Engineer: The target is a cyclic-phosphate processing receiver domain-containing protein, possibly just one domain of it: MKIYLDDERQTPPGWIRTYWPDEVIALLEAGGVEQISLDHDLGDDARGTGYDVILWIEEAVALQGFCPPQIHIHSANASAVEKMRAGVQAINRLARDNGCRQPTDNRGH

The starting design is a 64-residue minibinder: SLAAFRRRLRRLAREYPDPRVPLLPAVQGLLALMRKRGRSASEIREAYREYRRMRDQALEARRQ

How does it sit?

Analyst: Its second and third helices lie against target helices. From helix 2, Pro19, Arg20, Leu24 and Gln28 cover the target's Ala86, Gln89, Ala90, Arg93 and Leu94, while Leu31 and Arg35 reach target Leu63. From helix 3, Arg45, Tyr48, Arg49, Arg52 and Arg55 face the target's acidic Glu58 and Glu59 and nonpolar Leu55, Ala62 and Leu63. All structures and outcomes here are computed predictions, untested by experiment.

Engineer: Each step alters the parent, the best design so far. What does Tyr48Arg do in helix 3?

Analyst: It is predicted to bind worse. The tyrosine hydrogen-bonds to target Glu58 and rests against Glu59, Ala62 and Leu63. With arginine, the binder cannot be placed reliably, suggesting that a complementary charge is no substitute for the ring.

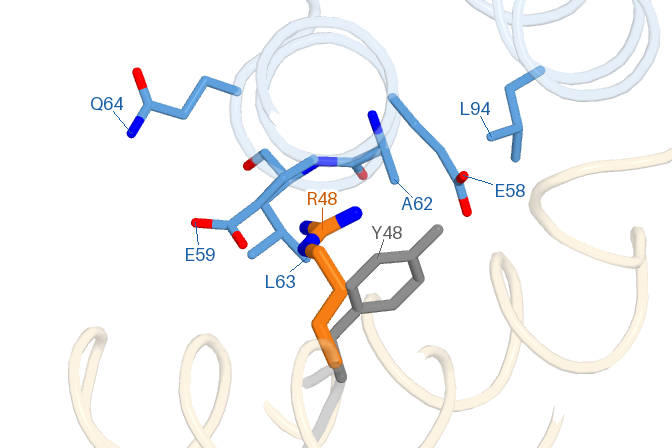
Tyr48Arg is overlaid on the parent's pose, with the old side chain gray, the new one orange, and target Glu58, Glu59, Ala62, Leu63, Gln64 and Leu94 blue. In every panel, a dashed line is a polar contact in that particular model; the description keeps to bonds found in a majority of the models.

Engineer: And Gln28Val, in helix 2?

Analyst: Predicted binding is about the same, so the parent stays. Glutamine lies against target Leu94, which the shorter valine only grazes. Other contacts come and go, but this one seems dispensable.

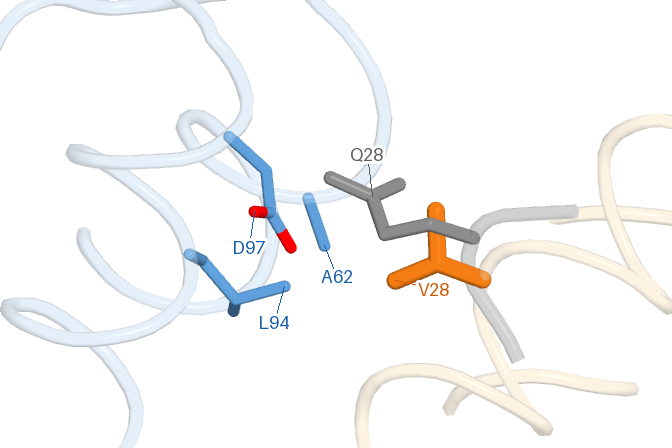
Gln28Val is shown with target Ala62, Leu94 and Asp97.

Engineer: What about Arg20Lys, in the same helix?

Analyst: By the model, it is less likely to bind. Arginine leans on target Gln89, whereas the lysine variant has no dependable placement. Both are positive, so arginine's reach or flat tip may matter.

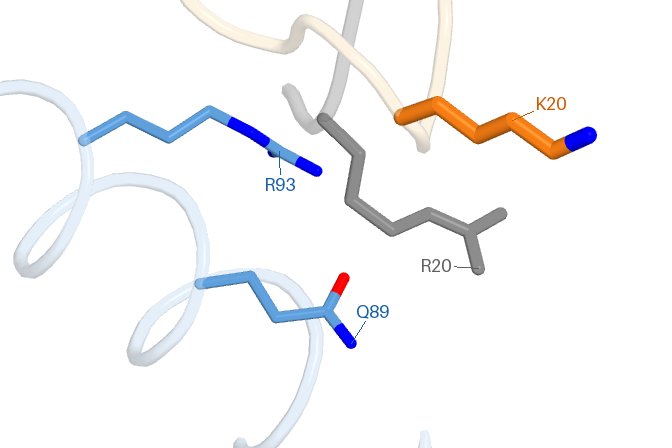
Arg20Lys is shown with target Gln89 and Arg93.

Engineer: How does Tyr48Leu fare?

Analyst: It is predicted to bind worse, and its position on the target becomes uncertain. Leucine is nonpolar but lacks tyrosine's ring and the hydroxyl that bonds to target Glu58. Taken with the arginine swap, this suggests the site prefers that combination.

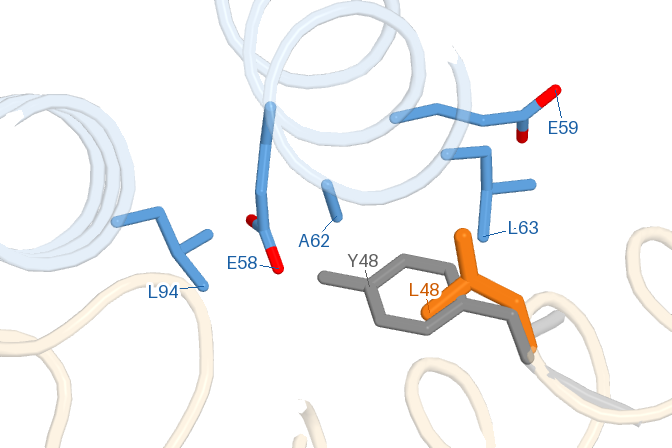
Tyr48Leu is overlaid on the parent's pose beside target Glu58, Glu59, Ala62, Leu63 and Leu94.

Engineer: What comes of Gln57Glu, in helix 3?

Analyst: The model finds it about as likely to bind, and the swap is not kept. Neither side chain holds a contact with the target, which probably explains why the added charge matters little.

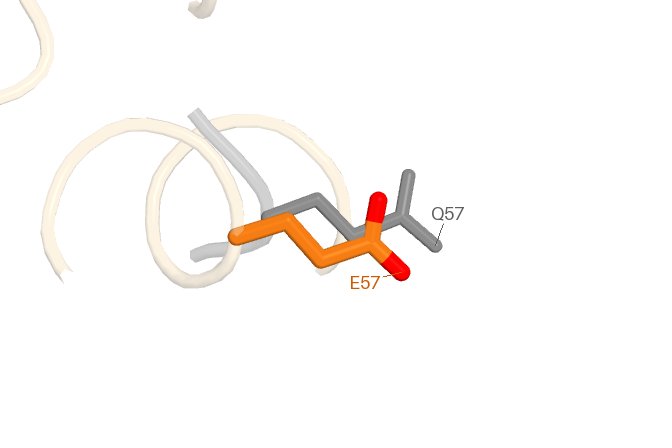
Gln57Glu is shown with no target residue close enough to draw.

Engineer: And Arg52Gln, also in helix 3?

Analyst: It is predicted to bind far better and becomes the parent. Arginine forms a salt bridge with target Glu59, touches Leu55 and hydrogen-bonds to its backbone. Glutamine gives up the bridge, keeps both Leu55 contacts, and adds packing and a hydrogen bond with target Glu58. Binder Asp56 now meets target Tyr51, while binder Arg35 loses its bond to the target backbone at Leu63. A shorter, neutral amide may fit better among this helix's many arginines.

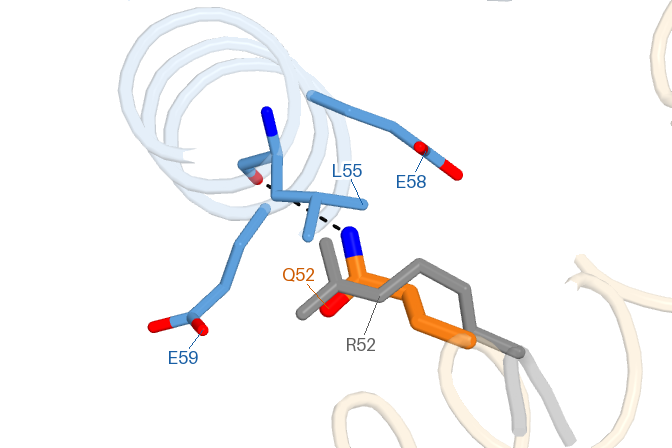
Arg52Gln is shown with target Leu55, Glu58 and Glu59.

Engineer: With Gln52 in place, what does Arg45Glu do, earlier in that helix?

Analyst: It makes binding far less likely, by the model. Arginine lies across target Glu59 and Leu63, and with glutamate no trustworthy arrangement emerges. Repulsion from Glu59 is a plausible cause.

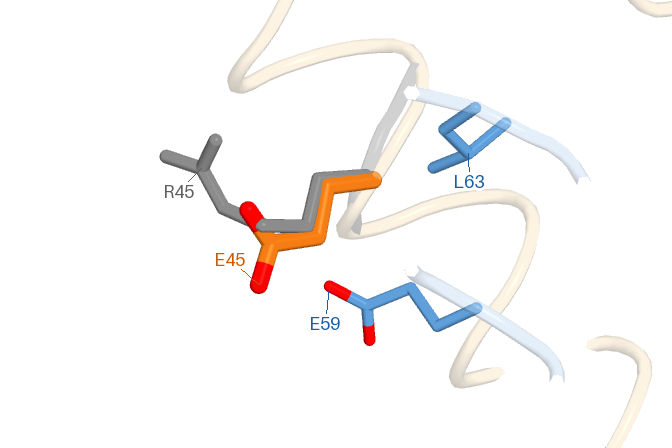
Arg45Glu is overlaid on the parent's pose beside target Glu59 and Leu63.

Engineer: What about Pro25Asp, in helix 2?

Analyst: This variant is predicted to bind far better, so the parent now carries Asp25 and Gln52. Proline has no lasting contact, whereas aspartate forms a salt bridge with target Arg93. Hydrogen bonds also appear from binder Arg20 to target Gln89 and from binder Arg55 to target Tyr51. The binder loses Tyr48's packing against Leu63, Arg49's against Glu59, and Gln52's bond to the target backbone. The new charge pair probably helps, and removing proline may also steady the helix.

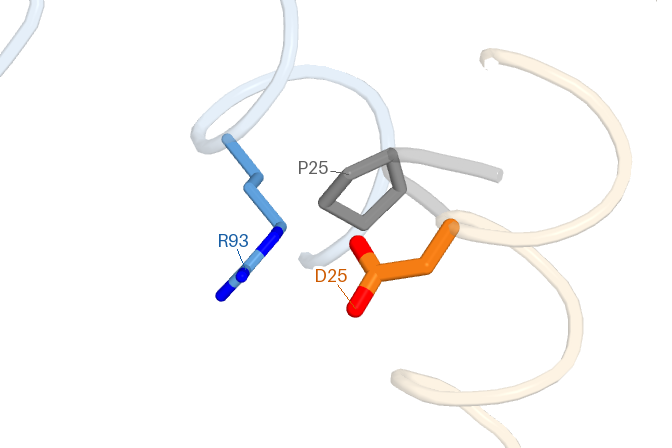
Pro25Asp is shown with target Arg93.

Engineer: How about Arg39Val, in a loop?

Analyst: It is predicted to bind worse. Neither residue engages the target steadily. Binder Arg20 loses its hydrogen bond to target Gln89, though binder Val21 now touches that residue and binder Gln52 regains its backbone bond. Any effect seems indirect.

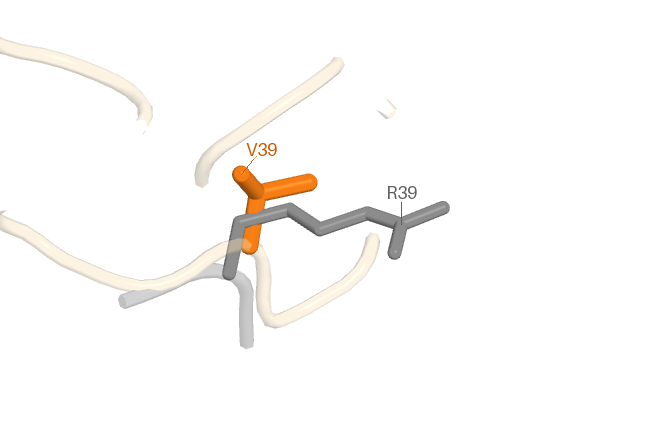
Arg39Val is shown with no target residue near enough to draw.

Engineer: What does Arg45Glu do on this parent?

Analyst: Again, it is predicted to bind far worse. Glutamate loses arginine's contact with target Glu59 and only brushes Leu63. Despite some gains elsewhere, binder Gln52 loses its packing against target Leu55 and its bond to Glu58, and binder Arg20 its bond to Gln89. An acid here appears to unsettle the wider interface.

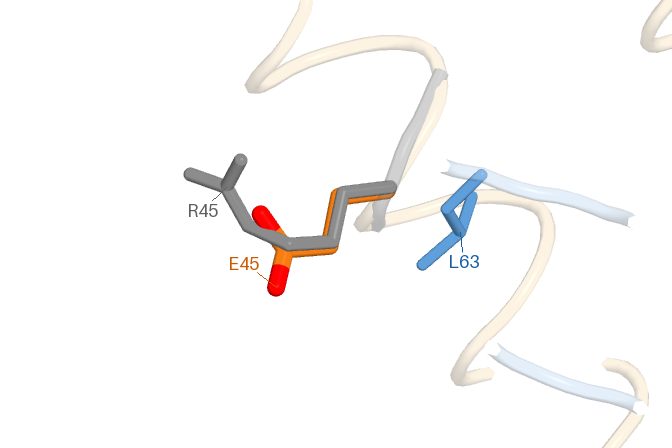
Arg45Glu is shown near target Leu63, with the parent overlaid on the new pose.

Engineer: And Gln28Glu?

Analyst: Modelled binding is essentially unchanged, so Gln28 stays. Glutamate still touches target Leu94 and adds a salt bridge with Arg93, but it sits near the target's negative Asp97. Attraction and repulsion may cancel.

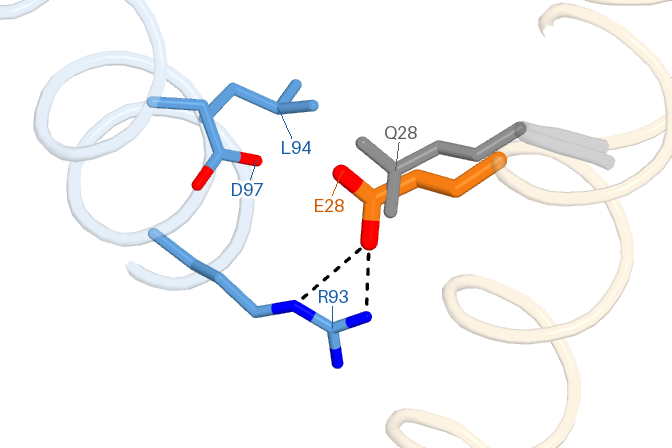
Gln28Glu is shown with target Arg93, Leu94 and Asp97.

Engineer: What about the neighboring swap, Val27Leu?

Analyst: The model makes it far less likely to bind. Neither side chain keeps in touch with the target, and binder Gln52 even regains its backbone bond, so the contacts do not explain this. Leucine might disturb the binder's own packing.

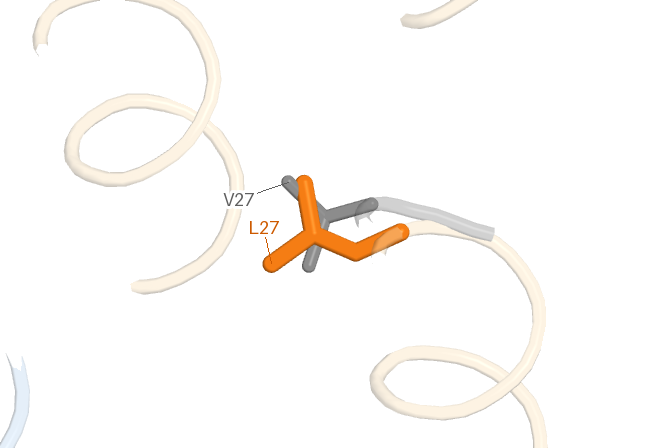
Val27Leu is shown with no target residue within drawing range.

Engineer: How does Arg49Asn fare, in helix 3?

Analyst: It is predicted to bind far worse. Arginine's salt bridge with target Glu59 disappears, and the short, neutral asparagine finds no stable partner. Binder Arg45 takes up a bridge to Glu59, apparently without compensating, and binder Gln52 loses its hydrogen bond to target Glu58.

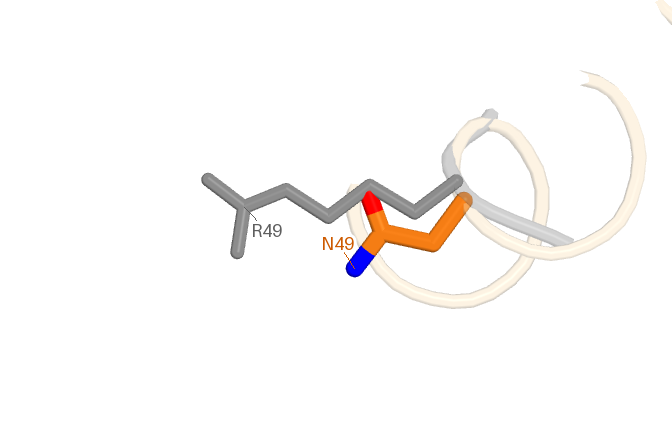
Arg49Asn is shown with the parent overlaid on the new pose and no target residue close enough to draw.

Engineer: What comes of Gln28Phe?

Analyst: Binding is far less likely, by the model. Phenylalanine meets target Leu94 as glutamine does, so the contacts offer no clear cause. Since valine and glutamate are tolerated, the ring may be too bulky.

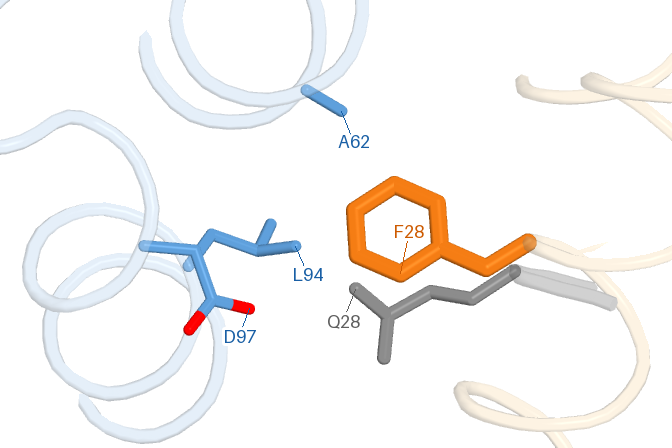
Gln28Phe is shown with target Ala62, Leu94 and Asp97.

Engineer: And Leu24His, one turn earlier?

Analyst: That swap is predicted to bind far worse. Leucine nestles among target Ala90, Arg93 and Leu94. Histidine keeps only Leu94, which binder Gln28 no longer touches. A polar ring probably suits this patch poorly, since even Arg93 has a nonpolar stem.

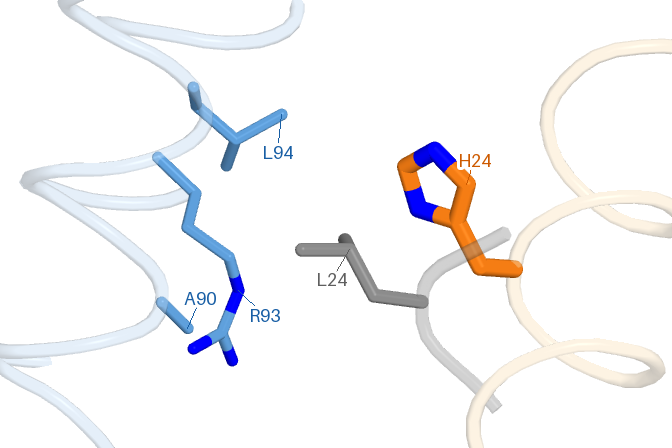
Leu24His is shown with target Ala90, Arg93 and Leu94.

Engineer: What does Leu59Phe do, late in helix 3?

Analyst: It leaves the design far less likely to bind, by the model. Leucine rests on target Lys83, while phenylalanine meets Ala86 instead, and binder Arg20 loses its bond to target Gln89. The larger ring may shift how the binder sits.

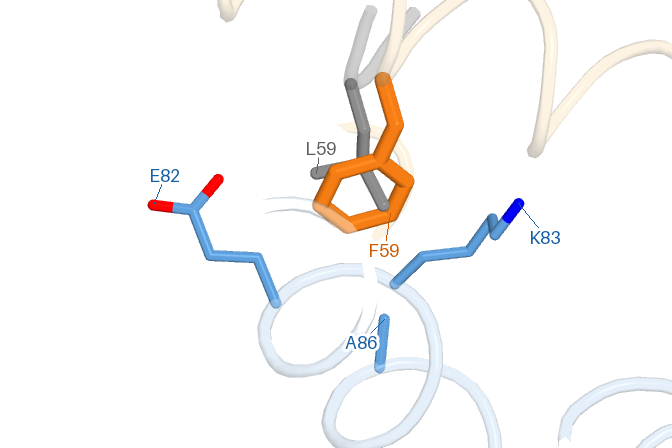
Leu59Phe is shown with target Glu82, Lys83 and Ala86.

Engineer: How about Arg55Leu, in the same helix?

Analyst: It is predicted to bind far worse. Arginine hydrogen-bonds to target Tyr51, pairs with Glu58 and lies against Ala86. Leucine can make neither polar interaction, which may be why the variant has no reliable docking position.

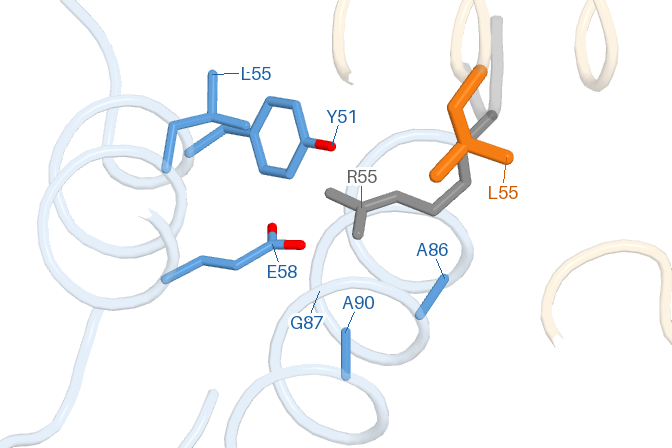
Arg55Leu is overlaid on the parent's pose beside target Tyr51, Leu55, Glu58, Ala86, Gly87 and Ala90.

Engineer: And Arg45Tyr?

Analyst: By the model, it is far less likely to bind. Tyrosine only skims target Glu59 and Leu63, where arginine lies snugly. Alongside the glutamate steps, this suggests a preference for a long, flexible, positive side chain.

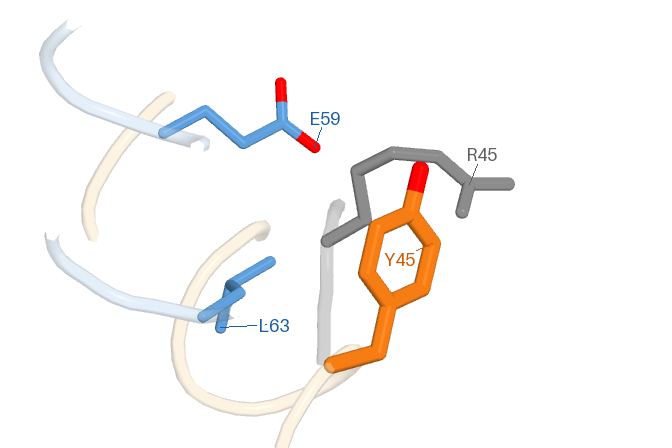
Arg45Tyr is shown with target Glu59 and Leu63.

Engineer: What about Arg55Glu?

Analyst: It is predicted to bind far worse. Glutamate keeps none of arginine's contacts with target Tyr51, Glu58 and Ala86, and Glu58 probably repels it. Binder Arg20 trades target Gln89 for a salt bridge with Glu58, while binder Gln52 and Asp56 lose their hydrogen bonds to Glu58 and Tyr51. As with leucine, removing this arginine seems to undo a polar network.

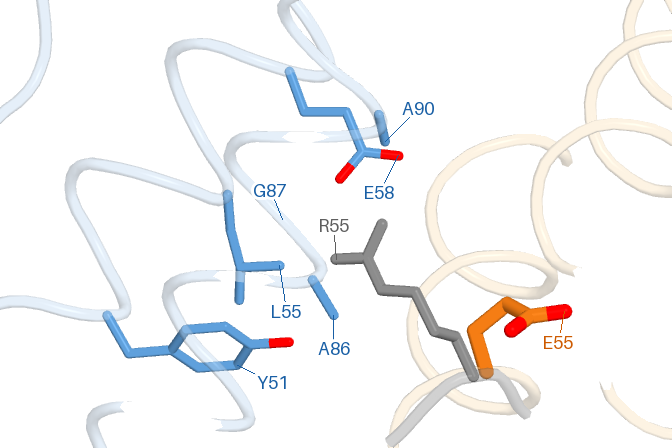
Arg55Glu is shown with target Tyr51, Leu55, Glu58, Ala86, Gly87 and Ala90.

Engineer: Which design is best overall?

Analyst: The one carrying Arg52Gln and Pro25Asp. It is predicted to bind far better than the start, with a confidently modelled interface: SLAAFRRRLRRLAREYPDPRVPLLDAVQGLLALMRKRGRSASEIREAYREYQRMRDQALEARRQ

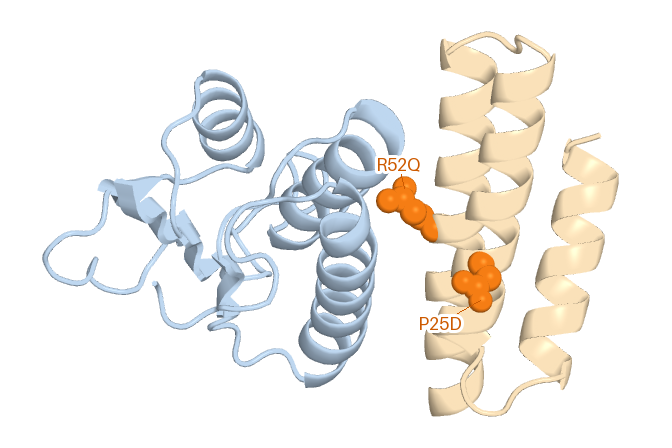
The final complex is shown with the target pale blue, the binder pale orange, and the Pro25Asp and Arg52Gln side chains as orange spheres.

Engineer: So what does this target want from a binder?

Analyst: On helix 3, the predictions favor arginines at binder positions 45, 49 and 55 around target Glu58 and Glu59, but a neutral glutamine at 52. They also favor Tyr48's ring and hydroxyl, and Leu59 against target Lys83. Binder Asp56 adds a hydrogen bond to target Tyr51, though no swap probes it.

On helix 2, they favor Arg20 reaching target Gln89, nonpolar Leu24 on the target's Ala90 and Leu94, and acidic Asp25 beside target Arg93. Binder position 28 accepts glutamine, valine or glutamate.

In the binder, they argue against acids at 45 or 55, a short neutral residue at 49, histidine at 24, and phenylalanine at 28 or 59. They also favor keeping Val27 and Arg39, even though neither holds a contact with the target.